The target is a gamma-glutamylcyclotransferase AIG2-like domain-containing protein from Deferribacter.

Target sequence: MLIDKLFVYGLLKKGYPNYSLIEPYIITSIDAYTFGSLYMINDKHPAYIKSGNNKIEGTLYFISNTKIIFKILDYIEQGYKREVTTVYDKDNNEYLAWIYTYLGNLKDAKLLPEGKFTKKYL

Starting nanobody binder, numbered sequentially along its chain: QVQLQESGGGLVQAGGSLRLSCAVSGSTSSIVIVGWYRQAPGKQREFVASILSDGGMIYRDSVKGRFTISRDNAKNTVYLQMNSLKPEDTAVYYCNAHSFNPDYPGTIIRYWGQGTQVTVSS

Here is the predicted structure of the unmutated complex.
């Protein structure tokens, strides 16, 4: 089962600090969303949790060389797991995509009620 | 800061071998990935191979079985042994490192070497 799509909601978005890590593998991208909950962990990094019904805004990347890039990302995204979820575009078309789900505790986490990580947090 | 110094490039006939070295110096404790990219004239820079801090290795499919990445921790040096070289391997080879940013958790700093030319004649 090959899924060549990645939904990102944080530092891997275009114009964000980690974008250059994935940029060579991006075929194209669209604005997209999924459902769950989005937190800031210790004012440092965003964390997606699968539970909840908040609209989580982000980018859906269509990716080349998935075997290479996902090995790199899985190693770098310590404290997250990569899993499949349903992602929607602006017209509500459905896509299966990878997402990095946070595995840590939420003790000092702050909910992002708008479901959107922006540069104001950087 | 991290500095990367490549060596070992040159001119070789098809079927021959070269070993590239990347000496890594500076603040190396946060480095999590060291590897090689290459760029031929008029083409985009492309991934070749990487070694993870836990010893895991990643290869571009077109070099699997011909190239071997390795690390000597005592020398802080990463090697790329290139066997069965082909004219299409001709490129500038760049050492690359990924480091966690201790000042901004979640952020990756990328370092590049100056590059070393590999030319494979037919």
């Amino acid at each position: 089962m090959l899924i060549d799509k990645l939904f990102v909601y944080g530092l891997l978005k275009k114009g964000y600090p980690n974008y250059s890590l994935i940029e060579p593998y991006i075929i194209t991208s669209i604005d997209a969303y999924t459902f769950g909950s989005l937190y800031m962990i210790n004012d440092k990094h965003p964390a997606y949790i699968k539970s909840g019904n908040n609209k989580i805004e982000g980018t859906l990347y269509f990716i080349s060389n998935t075997k290479i890039i996902f090995k790199i990302l899985d190693y770098i995204e310590q404290g997250y797991k990569r899993e499949v979820t349903t992602v929607y575009d602006k017209d509500n078309n459905e896509y299966l995509a990878w997402i990095y789900t946070y595995l840590g505790n939420l003790k000092d986490a702050k909910l992002l009620p708008e479901g959107k990580f922006t540069k104001k947090y950087l | 800061q991290v500095q990367l110094q490549e060596s070992g490039g040159g001119l070789v006939q098809a079927g021959g071998s070269l070993r590239l070295s990347c000496a890594v110096s500076g603040s190396t404790s946060s480095i999590v990935i060291v590897g090689w990219y290459r760029q031929a004239p008029g083409k985009q820079r492309e991934f070749v191979a990487s070694i993870l801090s836990d010893g895991g290795m990643i290869y571009r499919d077109s070099v699997k079985g011909r190239f071997t990445i390795s690390r000597d921790n005592a020398k802080n040096t990463v090697y790329l042994q290139m066997n069965s070289l082909k004219p299409e391997d001709t490129a500038v080879y760049y050492c690359n490192a990924h480091s966690f940013n201790p000042d901004y958790p979640g952020t990756i700093i990328r370092y590049w070497g100056q590059g070393t030319q590999v030319t494979v004649s037919s």

All structures and binding effects described here are computed, and none has been measured.

## Variant 1

Here the CDR3 edits p.Gly106Trp and p.Thr107Val are examined. In the starting template, Gly106 makes a backbone hydrogen bond to target Asn18, while Thr107 grazes target Leu11, Pro17 and Asn18. Predicted binding is essentially unaffected, and the template stays.

Trp106 keeps the bond and lies against target Leu11, Lys44 and His45, while Val107 meets target Pro17. There appears to be room for a large residue at 106, though added contact brings no net gain here.

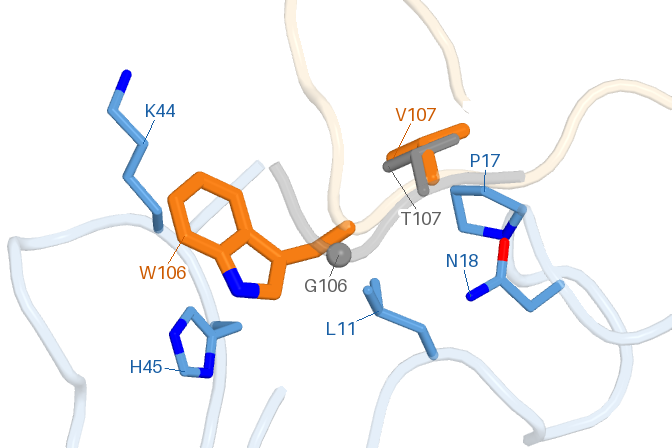
Edits p.Gly106Trp and p.Thr107Val, with old side chains gray, new ones orange, and target Leu11, Pro17, Asn18, Lys44 and His45 blue. In every panel, a dashed line is a polar contact in that particular model; the text follows the consensus of the predictions, so the two can differ.

## Variant 2

In CDR2, Asp54 rests on target Tyr75 and forms a backbone hydrogen bond with it; in CDR3, Phe100 touches target Gln78. For p.Asp54Phe with p.Phe100Tyr, predicted binding is lower, and both edits are dropped.

Phe54 spreads over target Lys71, Ile72 and Tyr75 but loses the bond, and Tyr100 shifts to target Tyr75 and Ile76. The extra packing may be poor compensation for that bond.

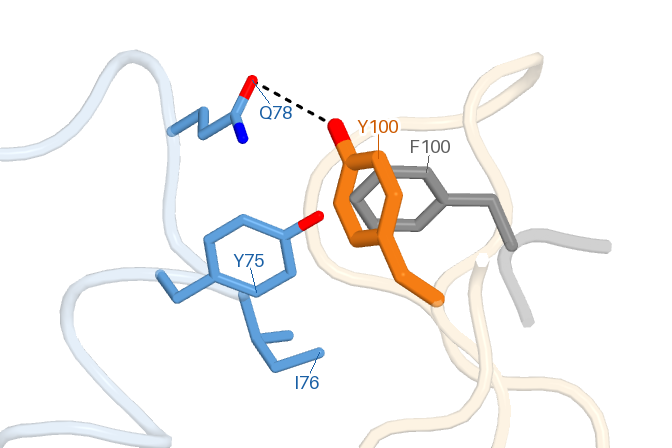
Edit p.Phe100Tyr with target Tyr75, Ile76 and Gln78.

## Variant 3

Tyr59 in CDR2 only brushes target Ile68, and Thr107 is similarly peripheral. With p.Tyr59His and p.Thr107Leu in place, the binder is predicted to underperform the template, which is retained.

His59 has no lasting target contact, while Leu107 settles against target Leu11 and Pro17. These small contact changes do not explain the decline.

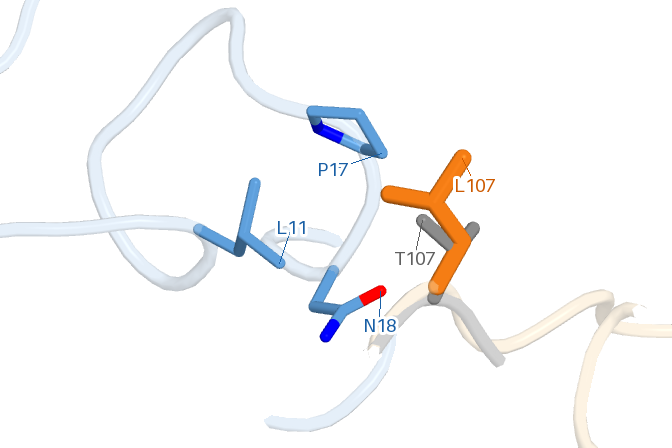
Edit p.Thr107Leu with target Leu11, Pro17 and Asn18.

## Variant 4

Here p.His98Tyr and p.Gly106Arg are examined. His98 in CDR3 lies against target Leu21, and Gly106 offers only its backbone bond to target Asn18. Predicted binding is greatly enhanced, and this variant becomes the template.

Tyr98 keeps the Leu21 contact and hydrogen-bonds to the backbone of target Ser20. Arg106 retains the Asn18 bond, lies along target His45 and bonds to the backbone of target Gln78. Framework Tyr37 and Phe47 gain contacts with target Pro24 and Tyr25, respectively. Both new side chains probably benefit from reaching backbone groups with a polar tip, but their shares cannot be separated.

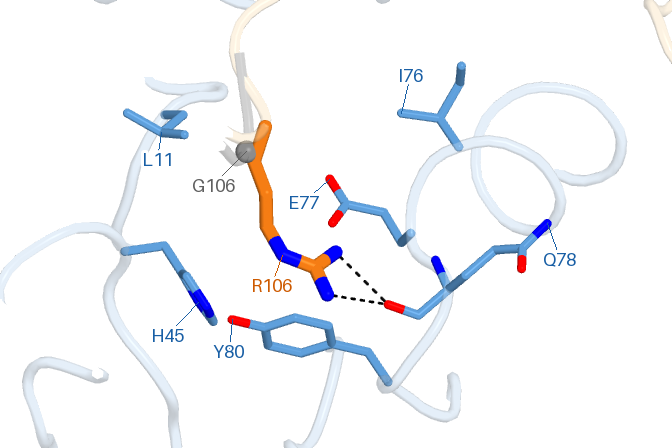
Edit p.Gly106Arg with target Leu11, His45, Ile76, Glu77, Gln78 and Tyr80.

## Variant 5

Thr107 now touches target Pro17. Its neighbor Ile108 sits against target Asn18, Leu21 and Ile76, with a backbone bond to Asn18. For p.Thr107Val with p.Ile108Leu, computed binding is lower, and the template stands.

Val107 adds target Leu11 and Leu108 keeps the same partners, yet framework Tyr37 and Phe47 lose their hold on target Pro24 and Tyr25. Val107 was tolerated in variant 1, so leucine's different branching is the likelier cause, perhaps by altering how the binder sits.

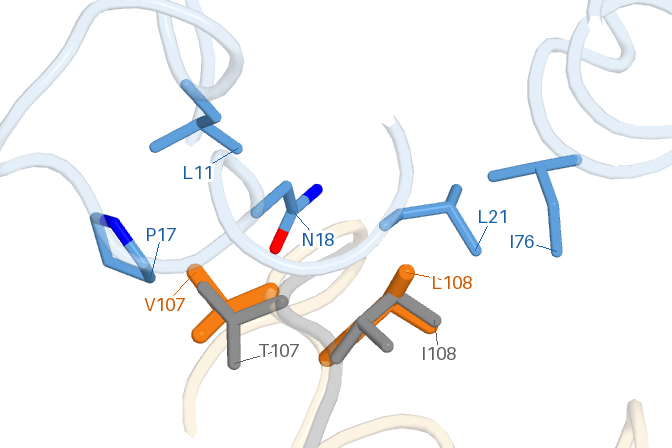
Edits p.Ile108Leu and p.Thr107Val with target Leu11, Pro17, Asn18, Leu21 and Ile76.

## Variant 6

Leu52 in CDR2 leans on target Tyr75. Arg110 in CDR3 touches target Ser20, bonds to its backbone and forms a salt bridge with target Glu23. With p.Leu52Met and p.Arg110Lys in place, the binder is expected to underperform the template, so neither is kept.

Met52 still meets Tyr75, while Lys110 retains only the Ser20 bond. Binder Tyr98 loses its own bond to Ser20, and framework packing on target Pro24 and Tyr25 recedes. These indirect losses may matter more than the salt bridge.

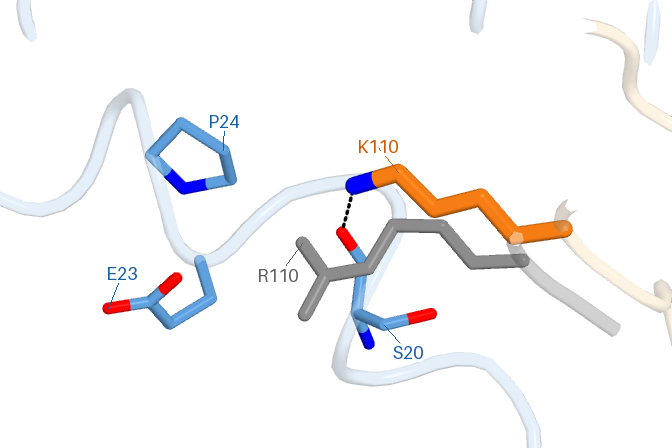
Edit p.Arg110Lys with target Ser20, Glu23 and Pro24.

## Variant 7

Here p.Asp54Phe and p.Ile108Phe are examined, replacing the residue bonded to target Tyr75 and the one nestled against target Asn18, Leu21 and Ile76. Predicted binding is sharply diminished, and the template remains.

Phe54 again touches Tyr75 without the backbone bond. Phe108 keeps its partners, but binder Ile33 leaves target Ile76 and the Arg110 salt bridge disappears. A rigid ring may fit poorly at 108, compounding the loss at 54.

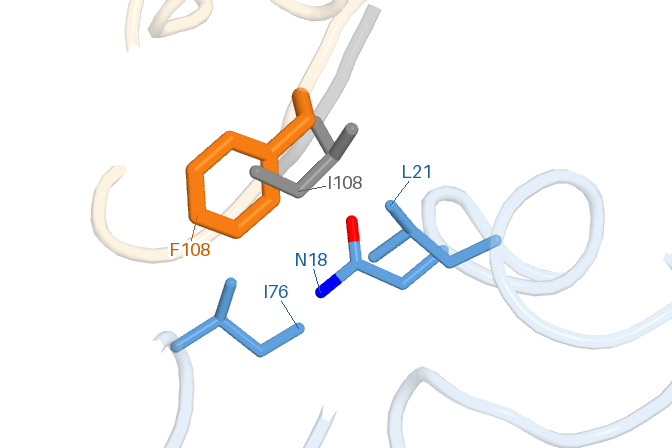
Edit p.Ile108Phe with target Asn18, Leu21 and Ile76.

## Variant 8

Tyr98 and Ile108 both contact target Leu21, and they bond to target Ser20 and Asn18, respectively. For p.Tyr98Leu with p.Ile108Leu, modelled binding is much lower, and the pair is discarded.

Leu98 has no hydroxyl for the Ser20 bond and scarcely reaches Leu21, which Leu108 also releases. Framework contacts with target Pro24 and Tyr25 vanish. The drop exceeds that of variant 5, which also carried Leu108, suggesting that the tyrosine matters.

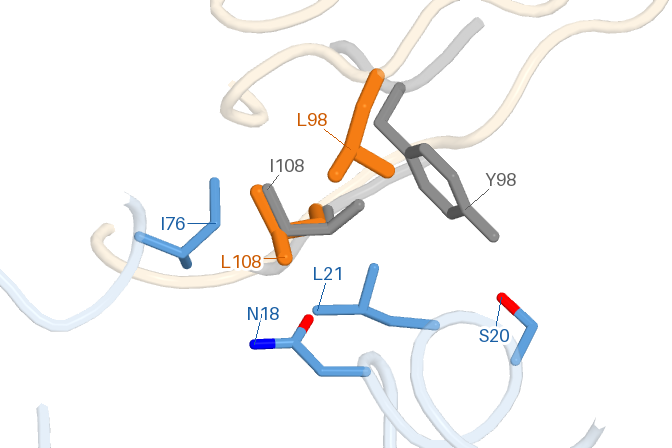
Edits p.Ile108Leu and p.Tyr98Leu with target Asn18, Ser20, Leu21 and Ile76.

## Variant 9

Asp54 holds target Tyr75 through packing and a backbone bond, whereas Tyr104 in CDR3 has no stable partner. With p.Asp54Asn and p.Tyr104Arg in place, the binder is predicted to outperform the template, and both edits carry forward.

Asn54 preserves both interactions, and Arg104 reaches Leu122 at the target's C-terminus. Asparagine keeps aspartate's shape without its charge, which may ease burial beside an aromatic ring. The gain could equally come from Arg104.

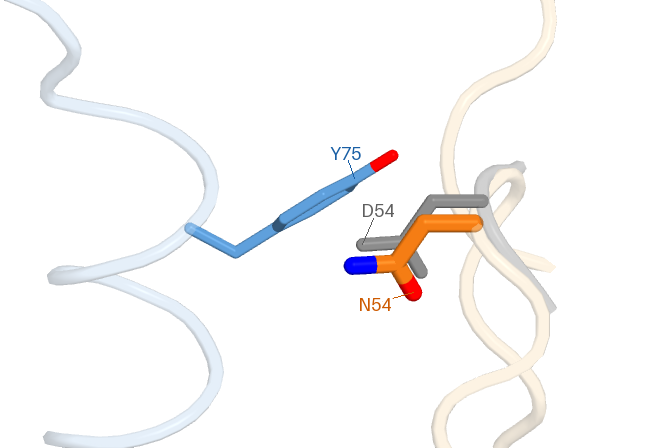
Edit p.Asp54Asn with target Tyr75.

## Variant 10

Here p.Phe100Asp and p.Arg110Glu are examined. Phe100 has no persistent contact in this template, while Arg110 engages target Ser20 and Glu23. Predicted binding is about unchanged, and the template is kept.

Asp100 makes no stable contact, and Glu110 merely skims Ser20. Since even a charge reversal is tolerated in this pair, the salt bridge to Glu23 seems dispensable.

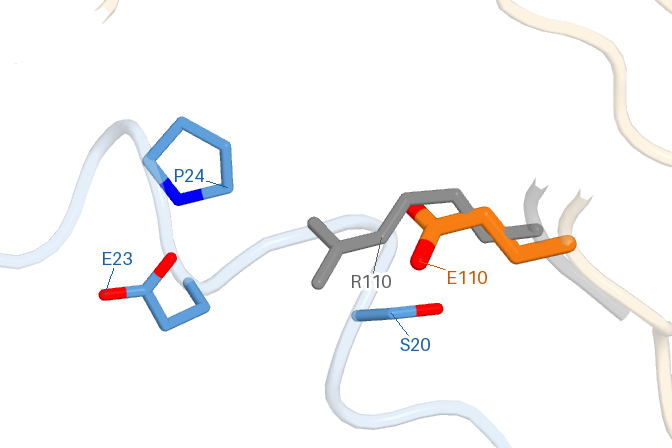
Edit p.Arg110Glu with target Ser20, Glu23 and Pro24.

## Variant 11

Arg106 links target Asn18, His45 and Gln78, and Arg110 links target Ser20 and Glu23. For p.Arg106Tyr with p.Arg110Tyr, predicted binding is lower, so the arginines stay.

Tyr106 keeps the Asn18 bond and contacts target His45, Glu77 and Tyr80, but forfeits the Gln78 bond. Tyr110 only rests on Ser20, from which binder Tyr98 detaches, and binder Arg104 nears the like-charged target Lys44. Given variant 10, the changes at 106 and 98 are likelier causes than the missing salt bridge.

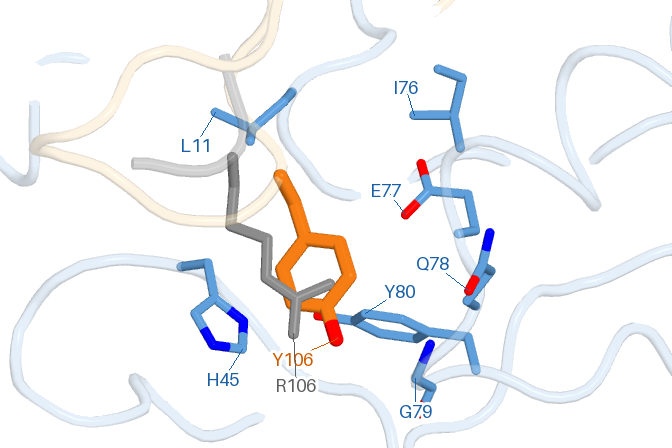
Edit p.Arg106Tyr with target Leu11, His45, Ile76, Glu77, Gln78, Gly79 and Tyr80.

## Variant 12

Val34 in CDR1 has no regular target contact, and Pro105 in CDR3 touches target Lys44. With p.Val34Ile and p.Pro105Ala in place, the binder is predicted to match the template, which is not replaced.

Ile34 likewise finds no partner, and Ala105 keeps the Lys44 contact. Proline's ring appears unnecessary for it.

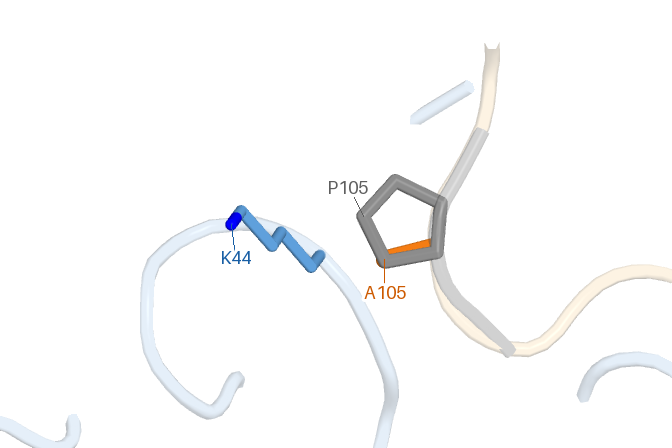
Edit p.Pro105Ala with target Lys44.

## Variant 13

Here p.Val32Thr and p.Ile58Val are examined. Val32 in CDR1 contacts target Ile76, and Ile58 in CDR2 lies against Ile68 and Lys71 on the same target helix. Computed binding is diminished, and neither edit is adopted.

Thr32 trades its nonpolar contact for a hydrogen bond to target Tyr75, while binder Asn54 loses its backbone bond there. Val58 keeps its partners with a shorter side chain. Both edits remove hydrophobic surface, which may loosen the grip on this helix.

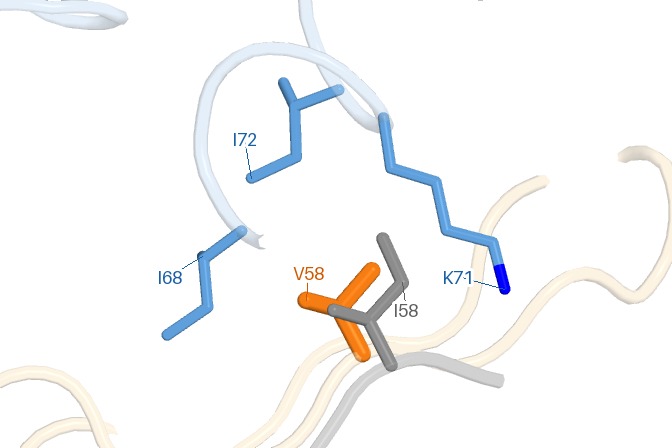
Edit p.Ile58Val with target Ile68, Lys71 and Ile72.

## Variant 14

Ile58 spans target Ile68 and Lys71, while Tyr98 covers target Ser20 and Leu21. For p.Ile58Ala with p.Tyr98Val, predicted binding is far lower, and the template holds.

Ala58 reaches only Ile68, and Val98 loses the Ser20 bond and hardly meets Leu21. Binder Asn54 also loses its bond to target Tyr75. Shortening both side chains probably weakens separate parts of the interface at once.

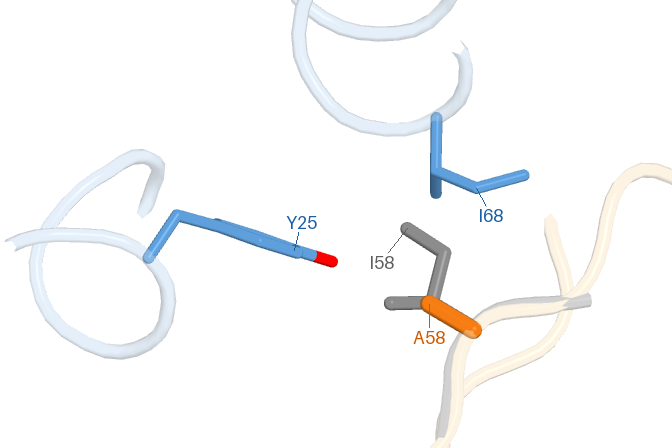
Edit p.Ile58Ala with target Tyr25 and Ile68, the old binder superposed on the new pose.

## Variant 15

Ser53 in CDR2 hydrogen-bonds to target Tyr75, and Ile58 contacts target Ile68 and Lys71. With p.Ser53Trp and p.Ile58Asn in place, the binder is expected to underperform the template, and the edits are set aside.

Trp53 makes only glancing contact with Tyr75, and the Asn54 backbone bond is lost. Asn58 keeps its partners and adds a bond to Lys71, but framework Tyr37 and Phe47 release target Tyr25. Bulk at 53 or polarity at 58 may unsettle the fit.

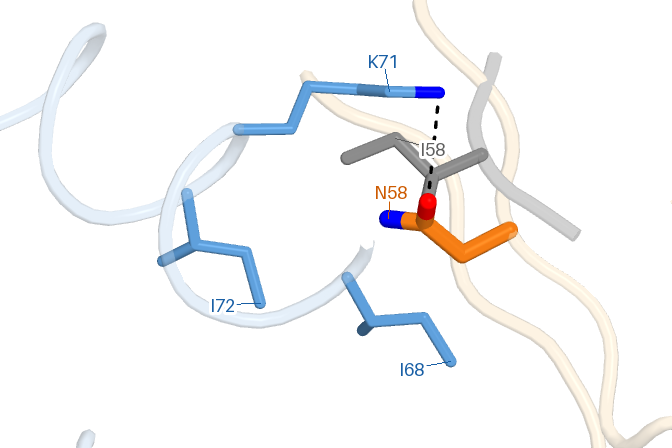
Edit p.Ile58Asn with target Ile68, Lys71 and Ile72.

## The resulting design

Variant 9 is the best overall, carrying p.Asp54Asn, p.His98Tyr, p.Tyr104Arg and p.Gly106Arg. It is predicted to bind far better than the starting nanobody, with a confidently modelled interface.

Final sequence: QVQLQESGGGLVQAGGSLRLSCAVSGSTSSIVIVGWYRQAPGKQREFVASILSNGGMIYRDSVKGRFTISRDNAKNTVYLQMNSLKPEDTAVYYCNAYSFNPDRPRTIIRYWGQGTQVTVSS

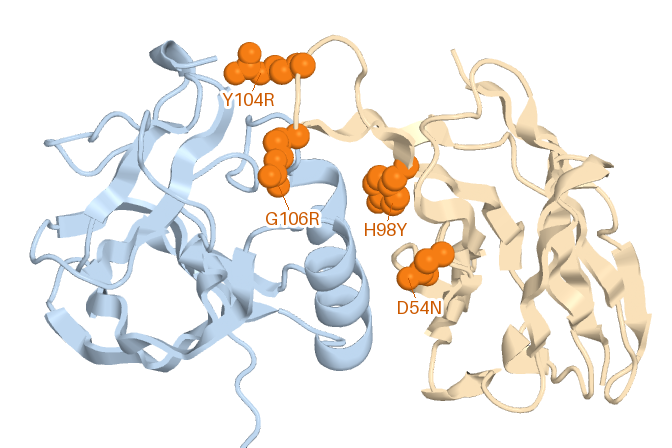
The final complex, with the target pale blue, the binder pale orange and side chains differing from the start as orange spheres.

## What this target wants

The predictions favor a CDR3 with tyrosine at 98, covering target Leu21 and bonding to Ser20, and arginine at 106, reaching the target's Gln78 backbone. They favor isoleucine at 108, against target Leu21 and Ile76, with binder backbone bonds from 106 and 108 to target Asn18. Arg104 may help by reaching target Leu122.

Along the target helix from Ile68 to Ile76, they favor small polar Ser53 and Asn54 beside target Tyr75, supported by hydrophobic Val32, Ile33, Leu52 and Ile58. Framework Tyr37 and Phe47 should keep their contacts with target Pro24 and Tyr25. Binder positions 34, 100 and 105 look more permissive, and 110 need not be positive, although lysine and tyrosine there appear in variants predicted to be weaker.

The predictions disfavor aliphatic residues at 98, leucine or phenylalanine at 108, bulky aromatics at 53 or 54, and smaller or polar residues at 58. Because all edits were made in pairs, these preferences are inferences, but added packing is repeatedly predicted to be a poor trade for an established hydrogen bond.